# Changing a nanobody against a DUF3237 family protein

The surface covered by this nanobody, on a DUF3237 family protein from Betaproteobacteria, consisted of strands bearing both nonpolar and charged side chains, a stretch of helix and several loops, including the N-terminus. Every verdict on binding here, like every structure, came from computation rather than experiment.

Target sequence: MPILGGEVHGNDWTARVLRGGADFQMIVNQSLAELDARYVLETDAGDMIFVQNRAVRTAPPEVMARLIRGEKVDPQLVYFRCTPQFETASKTLSWISEKLFIGTGARHPDKVVMRFFEVM

Starting nanobody: EVQLVESGGGLVQPGGSLRLSCAASGRGFSTYYMGWFRQAPGQEREFVALISPSGGSTDYSDSAKGRFTISRDNAKNTVYLQMNSLKPEDTGVYFCAAISLGMFIQFYWGQGTQVTVSS

The predicted pose of the binder on its target:
């Protein structure tokens, strides 16, 4: 599934998700999906970051139905956690490939916004 | 990339019927939820009908229940909306949507087809 875009926020940096990546879903049951996506970020400074991101999404089936209908859903009703891995030729951001990260995300009407947090 | 082209809209009298079609190009049609949405001038786009990838499950807005039927033909990469007992409030631009449930839950939209219900 091609990725159309999105936003990513780290502690001291922001990036946009470039169009084109790949987004895979393995359905485990009606409430649980295992997700795997590969995409590229571009930071405000123009640095490119390759991301391999794996995630778990858990929500009651009725909440998933609301999302599929295009309804706005309270983000607290959806459990979404991911573990991104990064590659970059950026010298100022080379440190992100040396750390472990946990991420969260929320769907907005016109975009997906993800936040990545370093595991200390 | 998925591209969607709607057809079948037009002018119809109240009580009449129309059948909308949405032709999909690109790979993976049978893996998407497919839906119909509509938008009247000055209004937000609203949900009308939804069908699961296999066609085994459907969902309808309250205004569409009992009058509209969504169906799909995965061999022809096409989704349909049969609209019966049309009312003036059904007037609007009808959009086909393909919905991906990956990490980036995404809606792919067609360009829309106009439906006008008036005497």
């Amino acid at each position: 599934m091609p990725i159309l875009g999105g936003e990513v926020h780290g502690n001291d940096w922001t990036a946009r998700v470039l169009r084109g990546g790949a987004d895979f879903q393995m359905i485990v049951n009606q409430s649980l999906a295992e997700l795997d996506a590969r995409y590229v970020l571009e930071t405000d400074a123009g640095d490119m970051i390759f991301v391999q991101n794996r995630a778990v999404r858990t929500a009651p089936p009725e909440v998933m139905a609301r999302l599929i209908r295009g309804e706005k859903v309270d983000p607290q009703l959806v459990y979404f956690r991911c573990t991104p891995q990064f590659e970059t030729a950026s010298k100022t951001l080379s440190w992100i490939s040396e750390k472990l990260f946990i991420g969260t995300g929320a769907r907005h009407p016109d975009k997906v916004v993800m936040r990545f947090f370093e595991v200390m | 990339e998925v591209q969607l082209v709607e057809s079948g809209g037009g002018l119809v009298q109240p009580g009449g019927s129309l059948r909308l079609s949405c032709a999909a190009s690109g790979r993976g049609f049978s893996t998407y939820y497919m839906g119909w949405f509509r938008q009247a001038p000055g209004q937000e786009r609203e949900f009308v009908a939804l069908i699961s990838p296999s066609g085994g499950s459907t969902d309808y807005s309250d205004s569409a229940k009992g009058r509209f039927t969504i169906s799909r033909d995965n061999a022809k990469n096409t989704v349909y909306l049969q609209m019966n007992s049309l009312k003036p409030e059904d007037t609007g631009v009808y959009f086909c949507a393909a919905i991906s449930l990956g990490m980036f839950i995404q809606f792919y939209w067609g360009q829309g087809t106009q439906v006008t219900v008036s005497s």

Numbering runs sequentially along each chain and follows no antibody scheme. Each design was built on the current lead, initially the starting nanobody, and compared with it. All changes were to the binder.

## Design 1: p.Phe104Ile + p.Phe107Trp

In CDR3, Phe104 lay against target Ile3, Val17, Tyr39, Val112 and Met114, its backbone hydrogen-bonded to Asp23. Binder Phe107 rested on target Ile68 and Gly70. What p.Phe104Ile + p.Phe107Trp did to predicted binding was weaken it greatly. No reliable pose emerged, and neither change could be blamed alone.

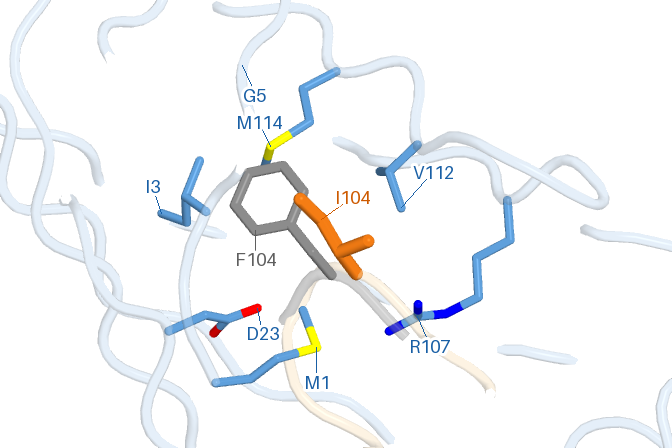
The p.Phe104Ile change (old side chain gray, new orange) is shown with target residues in blue, including Ile3, Val112 and Met114. These views use one predicted model apiece and draw its polar contacts as dashes; the description keeps to bonds found in a majority of the models.

## Design 2: p.Phe104Leu

Here only the ring in that largely nonpolar pocket was replaced. Against the current lead, p.Phe104Leu was predicted to bind more weakly. The binder could not be placed confidently, suggesting that leucine, though hydrophobic, filled the pocket less well than a flat ring.

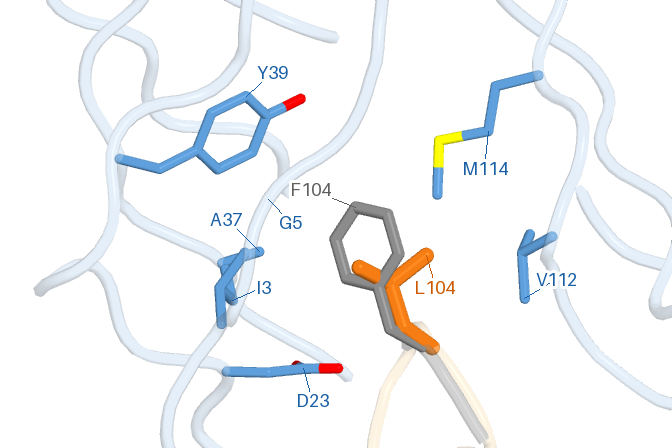
The p.Phe104Leu change is shown among target Ile3, Tyr39, Val112 and Met114.

## Design 3: p.Gly102Trp + p.Ile105Ser

The backbone of Gly102 hydrogen-bonded to target Arg57, while Ile105 met target Arg107 through packing and a backbone hydrogen bond. Computed affinity following p.Gly102Trp + p.Ile105Ser turned out far lower. The pose was uncertain. Tryptophan may have crowded the loop, although serine's effect was not separated.

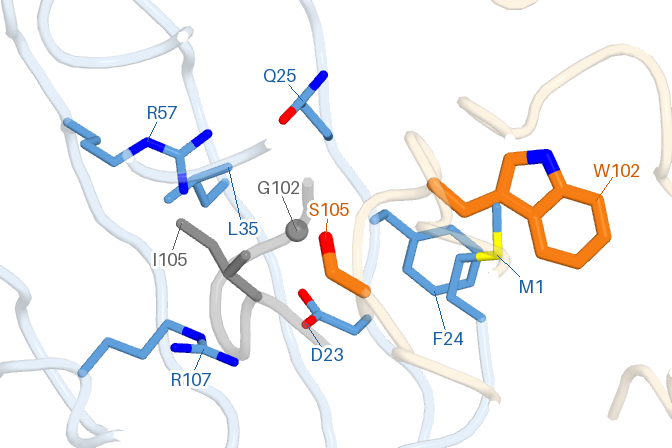
The p.Gly102Trp + p.Ile105Ser variant is overlaid on the earlier pose near target Asp23, Arg57 and Arg107.

## Design 4: p.Ile99Phe + p.Ser100Asn

Early in CDR3, Ile99 grazed target Ile68 and Ser100 grazed target Met1. Once p.Ile99Phe + p.Ser100Asn was introduced, the binder was expected to bind much more loosely. No dependable complex was obtained, and such marginal contacts did not explain the loss.

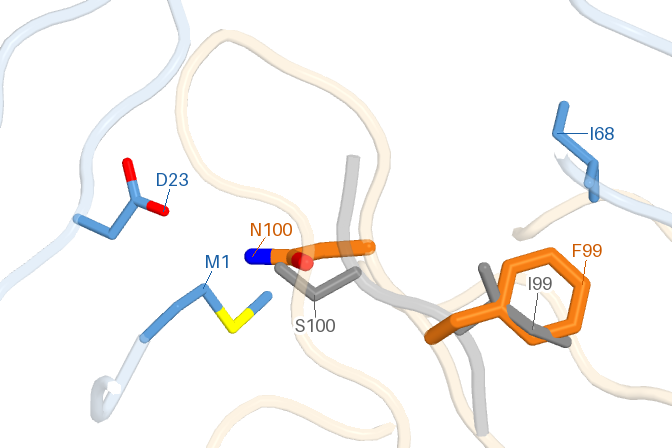
The p.Ile99Phe + p.Ser100Asn variant is overlaid on the earlier pose beside target Met1, Asp23 and Ile68.

## Design 5: p.Asp59Phe

In CDR2, Asp59 formed a salt bridge with target Arg69. The effect of p.Asp59Phe was to weaken modelled binding sharply. The binder's placement became unclear, perhaps because a bulky nonpolar ring fitted poorly at this polar contact.

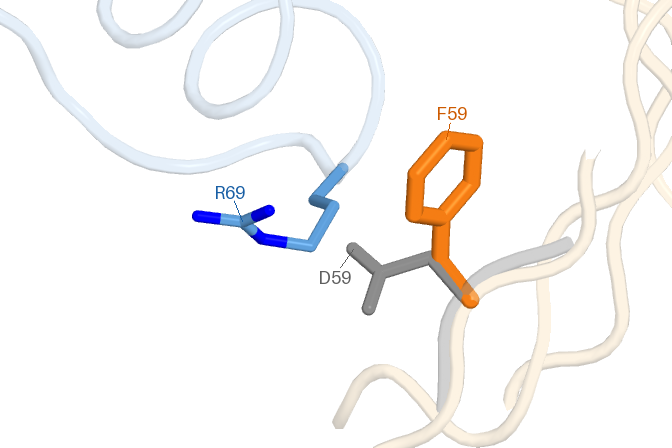
The p.Asp59Phe variant is overlaid on the earlier pose beside target Arg69.

## Design 6: p.Leu101Tyr + p.Tyr108Arg

Leu101 touched target Ile68, its backbone bonded to target Arg57. Binder Tyr108 lay on target Leu4 and hydrogen-bonded to the backbone of Pro2. Compared with the current lead, p.Leu101Tyr + p.Tyr108Arg gave weaker predicted binding. Without a trustworthy pose, the effects of added bulk and added charge could not be told apart.

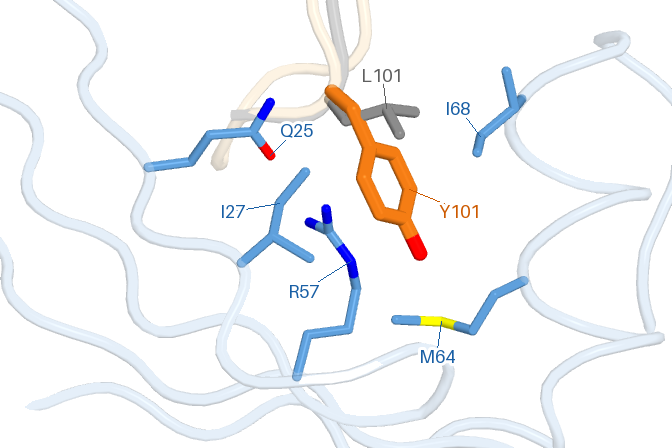
The p.Leu101Tyr change is shown near target Arg57, Met64 and Ile68.

## Design 7: p.Ile99Leu + p.Phe107Met

Ile99 only brushed target Ile68, whereas Phe107 lay against both that residue and Gly70. Predicted affinity after p.Ile99Leu + p.Phe107Met proved far lower. No convincing pose was found. Altered branching at 99 or a flexible nonpolar chain at 107 may have unsettled the loop.

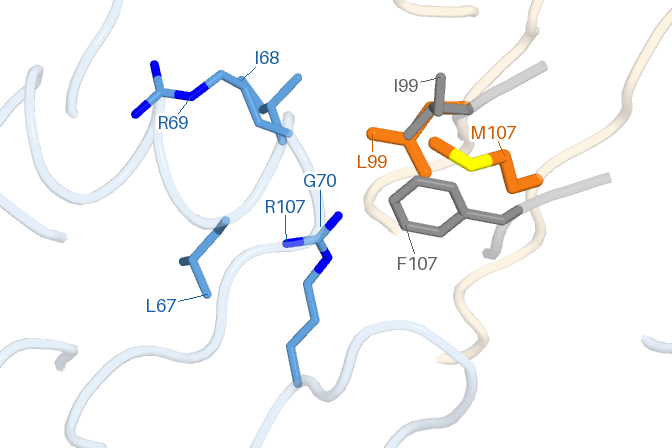
The p.Ile99Leu + p.Phe107Met changes are shown beside target Leu67, Ile68 and Gly70.

## Design 8: p.Ser100Thr + p.Phe107Arg

Ser100 scarcely reached target Met1, and Phe107 offered target Ile68 and Gly70 only packing. With p.Ser100Thr + p.Phe107Arg in place, the binder was predicted to bind more tightly, and this became the current lead.

Thr100 packed against target Met1, and binder Arg107 hydrogen-bonded to the backbones of target Leu67, Ile68 and Pro109. Binder Gly102 switched its backbone bond from target Arg57 to target Arg107, while Ile105 lost its own. Arginine plausibly suited the free carbonyls at the helix end, though either change could have contributed.

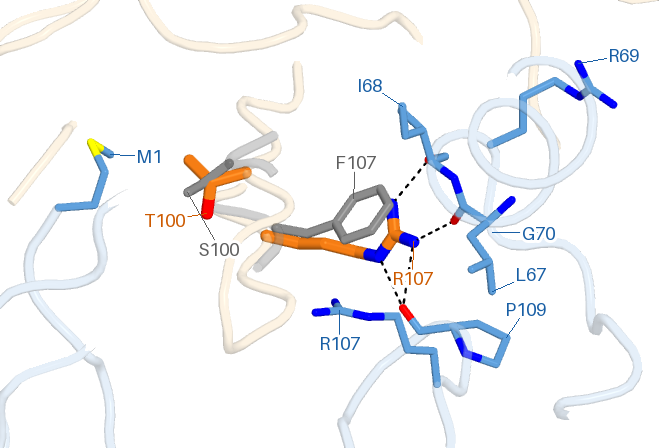
The p.Ser100Thr + p.Phe107Arg changes are shown with target Met1, Leu67, Ile68 and Pro109.

## Design 9: p.Asp59Ser + p.Gly102Ala

Asp59 paired with target Arg69, and the Gly102 backbone with target Arg107. What p.Asp59Ser + p.Gly102Ala did to computed binding was leave it about as it was, so neither change was kept. Ser59 hardly reached Arg69, while Ala102 retained the backbone bond and touched target Asp23. Either the salt bridge mattered little or new packing offset its loss.

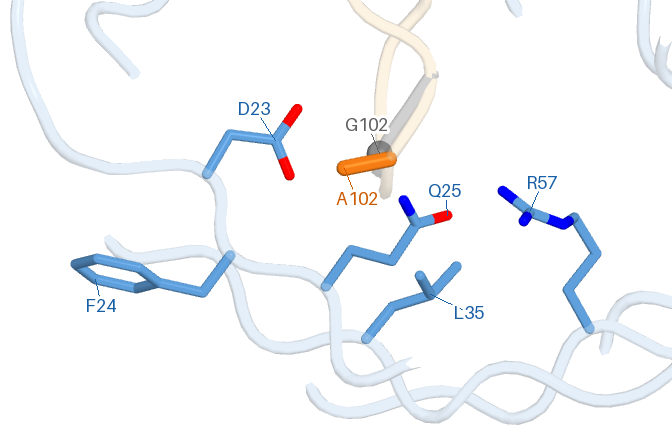
The p.Gly102Ala change is shown near target Asp23, Gln25 and Arg57.

## Design 10: p.Ile105Thr

Ile105 now leaned on target Val112. Set against the current lead, p.Ile105Thr showed stronger predicted binding and was carried forward. Thr105 hydrogen-bonded to target Arg107 and packed against Asp110 and Lys111. A small hydroxyl-bearing side chain probably matched these charged surroundings better than a hydrocarbon.

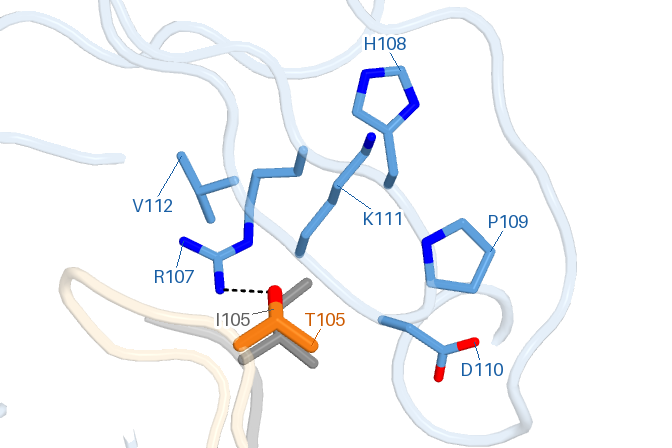
The p.Ile105Thr change is shown with target Arg107, Asp110, Lys111 and Val112.

## Design 11: p.Thr100Ile + p.Arg107His

Thr100 rested on target Met1. Binder Arg107 bonded to the target backbone and by now also formed a salt bridge with target Asp110. Modelled affinity following p.Thr100Ile + p.Arg107His came out far lower. The pose was unresolved. Histidine, shorter and mostly neutral, probably could not replace arginine's bonds, but isoleucine may have shared the blame.

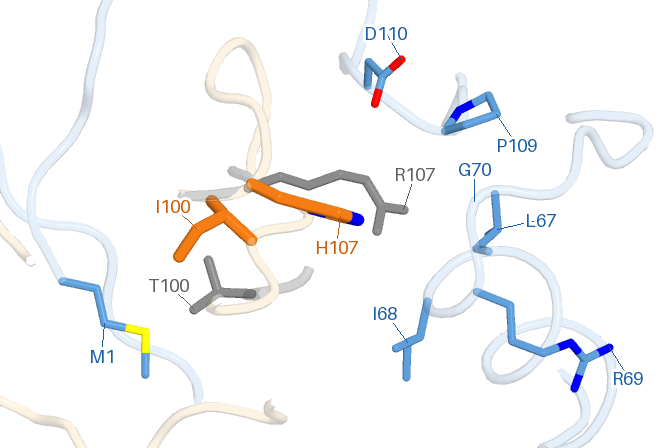
The p.Thr100Ile + p.Arg107His variant is overlaid on the earlier pose near target Met1, Ile68 and Asp110.

## Design 12: p.Thr105Tyr

Thr105 sat among target Arg107, Asp110 and Lys111. Once it carried p.Thr105Tyr, the binder was expected to hold the target far more loosely. Tyr105 lay along target Pro109 to Lys111 and bonded to the Pro109 backbone, which binder Arg107 ceased to do. Threonine's bond to target Arg107 also vanished, so the ring seemingly displaced more useful interactions.

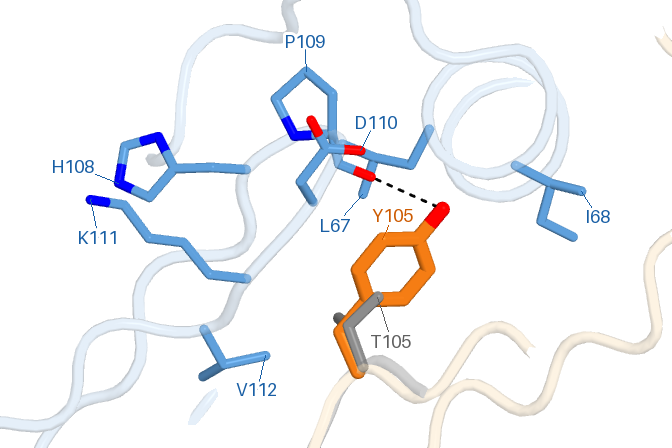
The p.Thr105Tyr change is shown beside target Pro109, Asp110 and Lys111.

## Design 13: p.Leu50Gly + p.Tyr108Met

Leu50 in CDR2 touched target Ile68, and Tyr108 engaged target Pro2 and Leu4. What p.Leu50Gly + p.Tyr108Met did to predicted binding was strengthen it, making this the current lead.

Gly50 made no lasting target contact, and Met108 kept Leu4 but lost the Pro2 hydrogen bond. Binder Glu1 and Gln106 also settled against Leu4. Better packing around that leucine may have outweighed the losses, though neither change was tested alone.

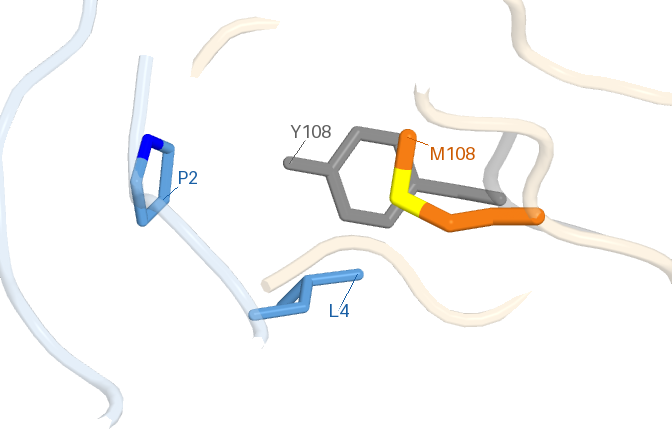
The p.Tyr108Met change is shown with target Pro2 and Leu4.

## Design 14: p.Ile99Tyr

Ile99 made only glancing contact with target Ile68. Relative to the current lead, p.Ile99Tyr was predicted to bind far more weakly. Tyr99 packed against Ile68 and bonded to its backbone, and contacts appeared at target Ile27. However, binder Glu1, Phe37 and Leu101 lost their packing against target Leu4, Arg69 and Met64, respectively. The ring may have shifted the binder's seating.

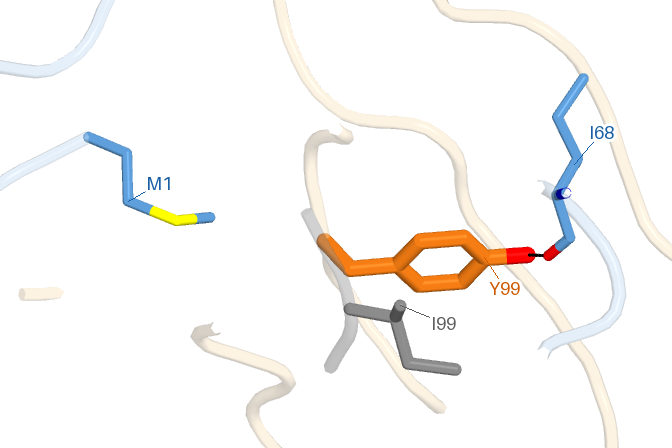
The p.Ile99Tyr change is shown with target Met1 and Ile68.

## Design 15: p.Gly102Lys + p.Phe104Ile

The Gly102 backbone bonded to target Arg107, and Phe104 filled the pocket of target Ile3, Val17, Tyr39 and Met114. Computed affinity following p.Gly102Lys + p.Phe104Ile turned out much lower. No credible pose remained. Losing the ring and placing a long cation near target arginines were both plausible causes.

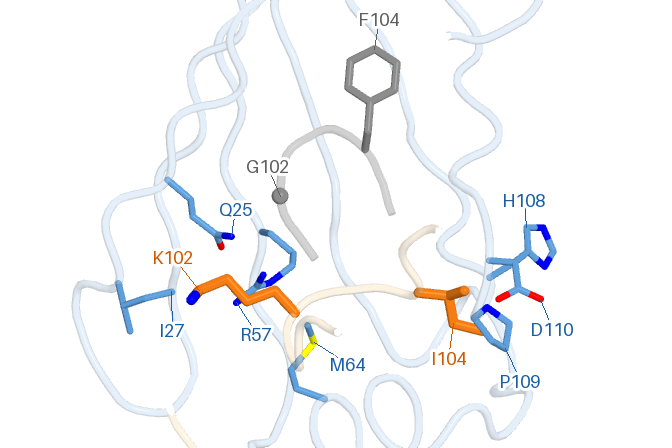
The p.Gly102Lys + p.Phe104Ile variant is overlaid on the earlier pose near target Gln25, Arg57 and Pro109.

## Design 16: p.Tyr33Trp

In CDR1, Tyr33 lay against target Ile68. With p.Tyr33Trp introduced, the binder was predicted to bind about as before, and the current lead stayed. Trp33 touched the same isoleucine, so the larger ring apparently added little.

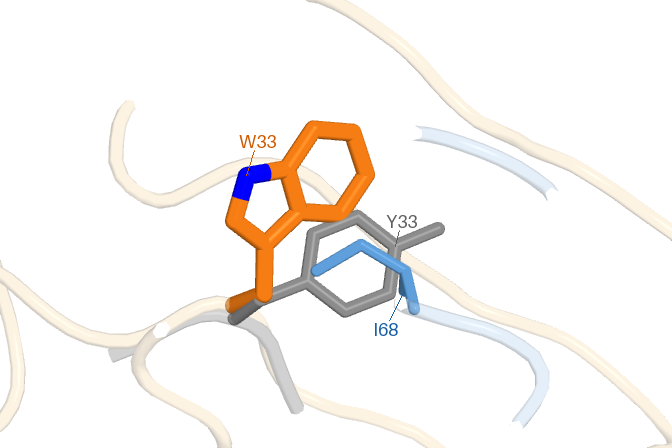
The p.Tyr33Trp change is shown beside target Ile68.

## The resulting nanobody

Design 13 was best overall, with far stronger predicted binding than the start. It carried p.Leu50Gly + p.Ser100Thr + p.Ile105Thr + p.Phe107Arg + p.Tyr108Met.

Final sequence: EVQLVESGGGLVQPGGSLRLSCAASGRGFSTYYMGWFRQAPGQEREFVAGISPSGGSTDYSDSAKGRFTISRDNAKNTVYLQMNSLKPEDTGVYFCAAITLGMFTQRMWGQGTQVTVSS

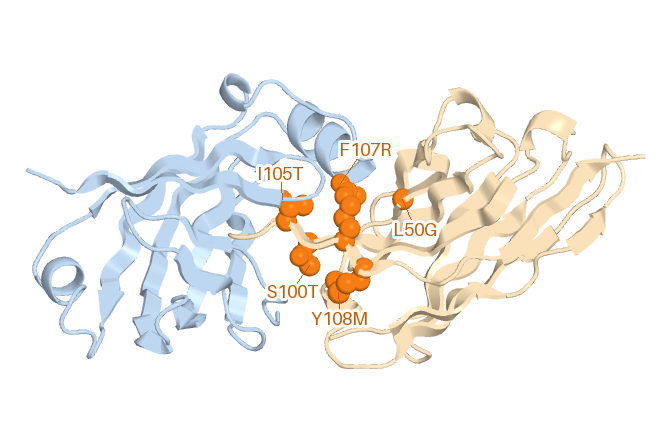
The final complex shows the target in pale blue, the binder in pale orange and side chains differing from the start as orange spheres.

## What the target wanted from a binder

The predictions favored a CDR3 with a hydrophobic tip. Phe104 occupied its pocket, and Met103, never varied, lay against target Leu35, Ala37, Ala55 and Phe80. Both backbones bonded to target Asp23. Beside this tip, the favored side chains were polar: a small hydroxyl at binder position 105 and a long, cationic hydrogen-bond donor at 107. Binder Leu101 covered the target helix, while Thr100 and Met108, each introduced with another change, met the target's N-terminus.

The predictions argued against aliphatic replacements for Phe104 and aromatic rings at binder positions 59, 99 and 105. Paired changes also cast doubt on large residues at 102. On this surface, the models favored side chains that preserved the surrounding fit over bulky ones that gained contacts at their neighbors' expense.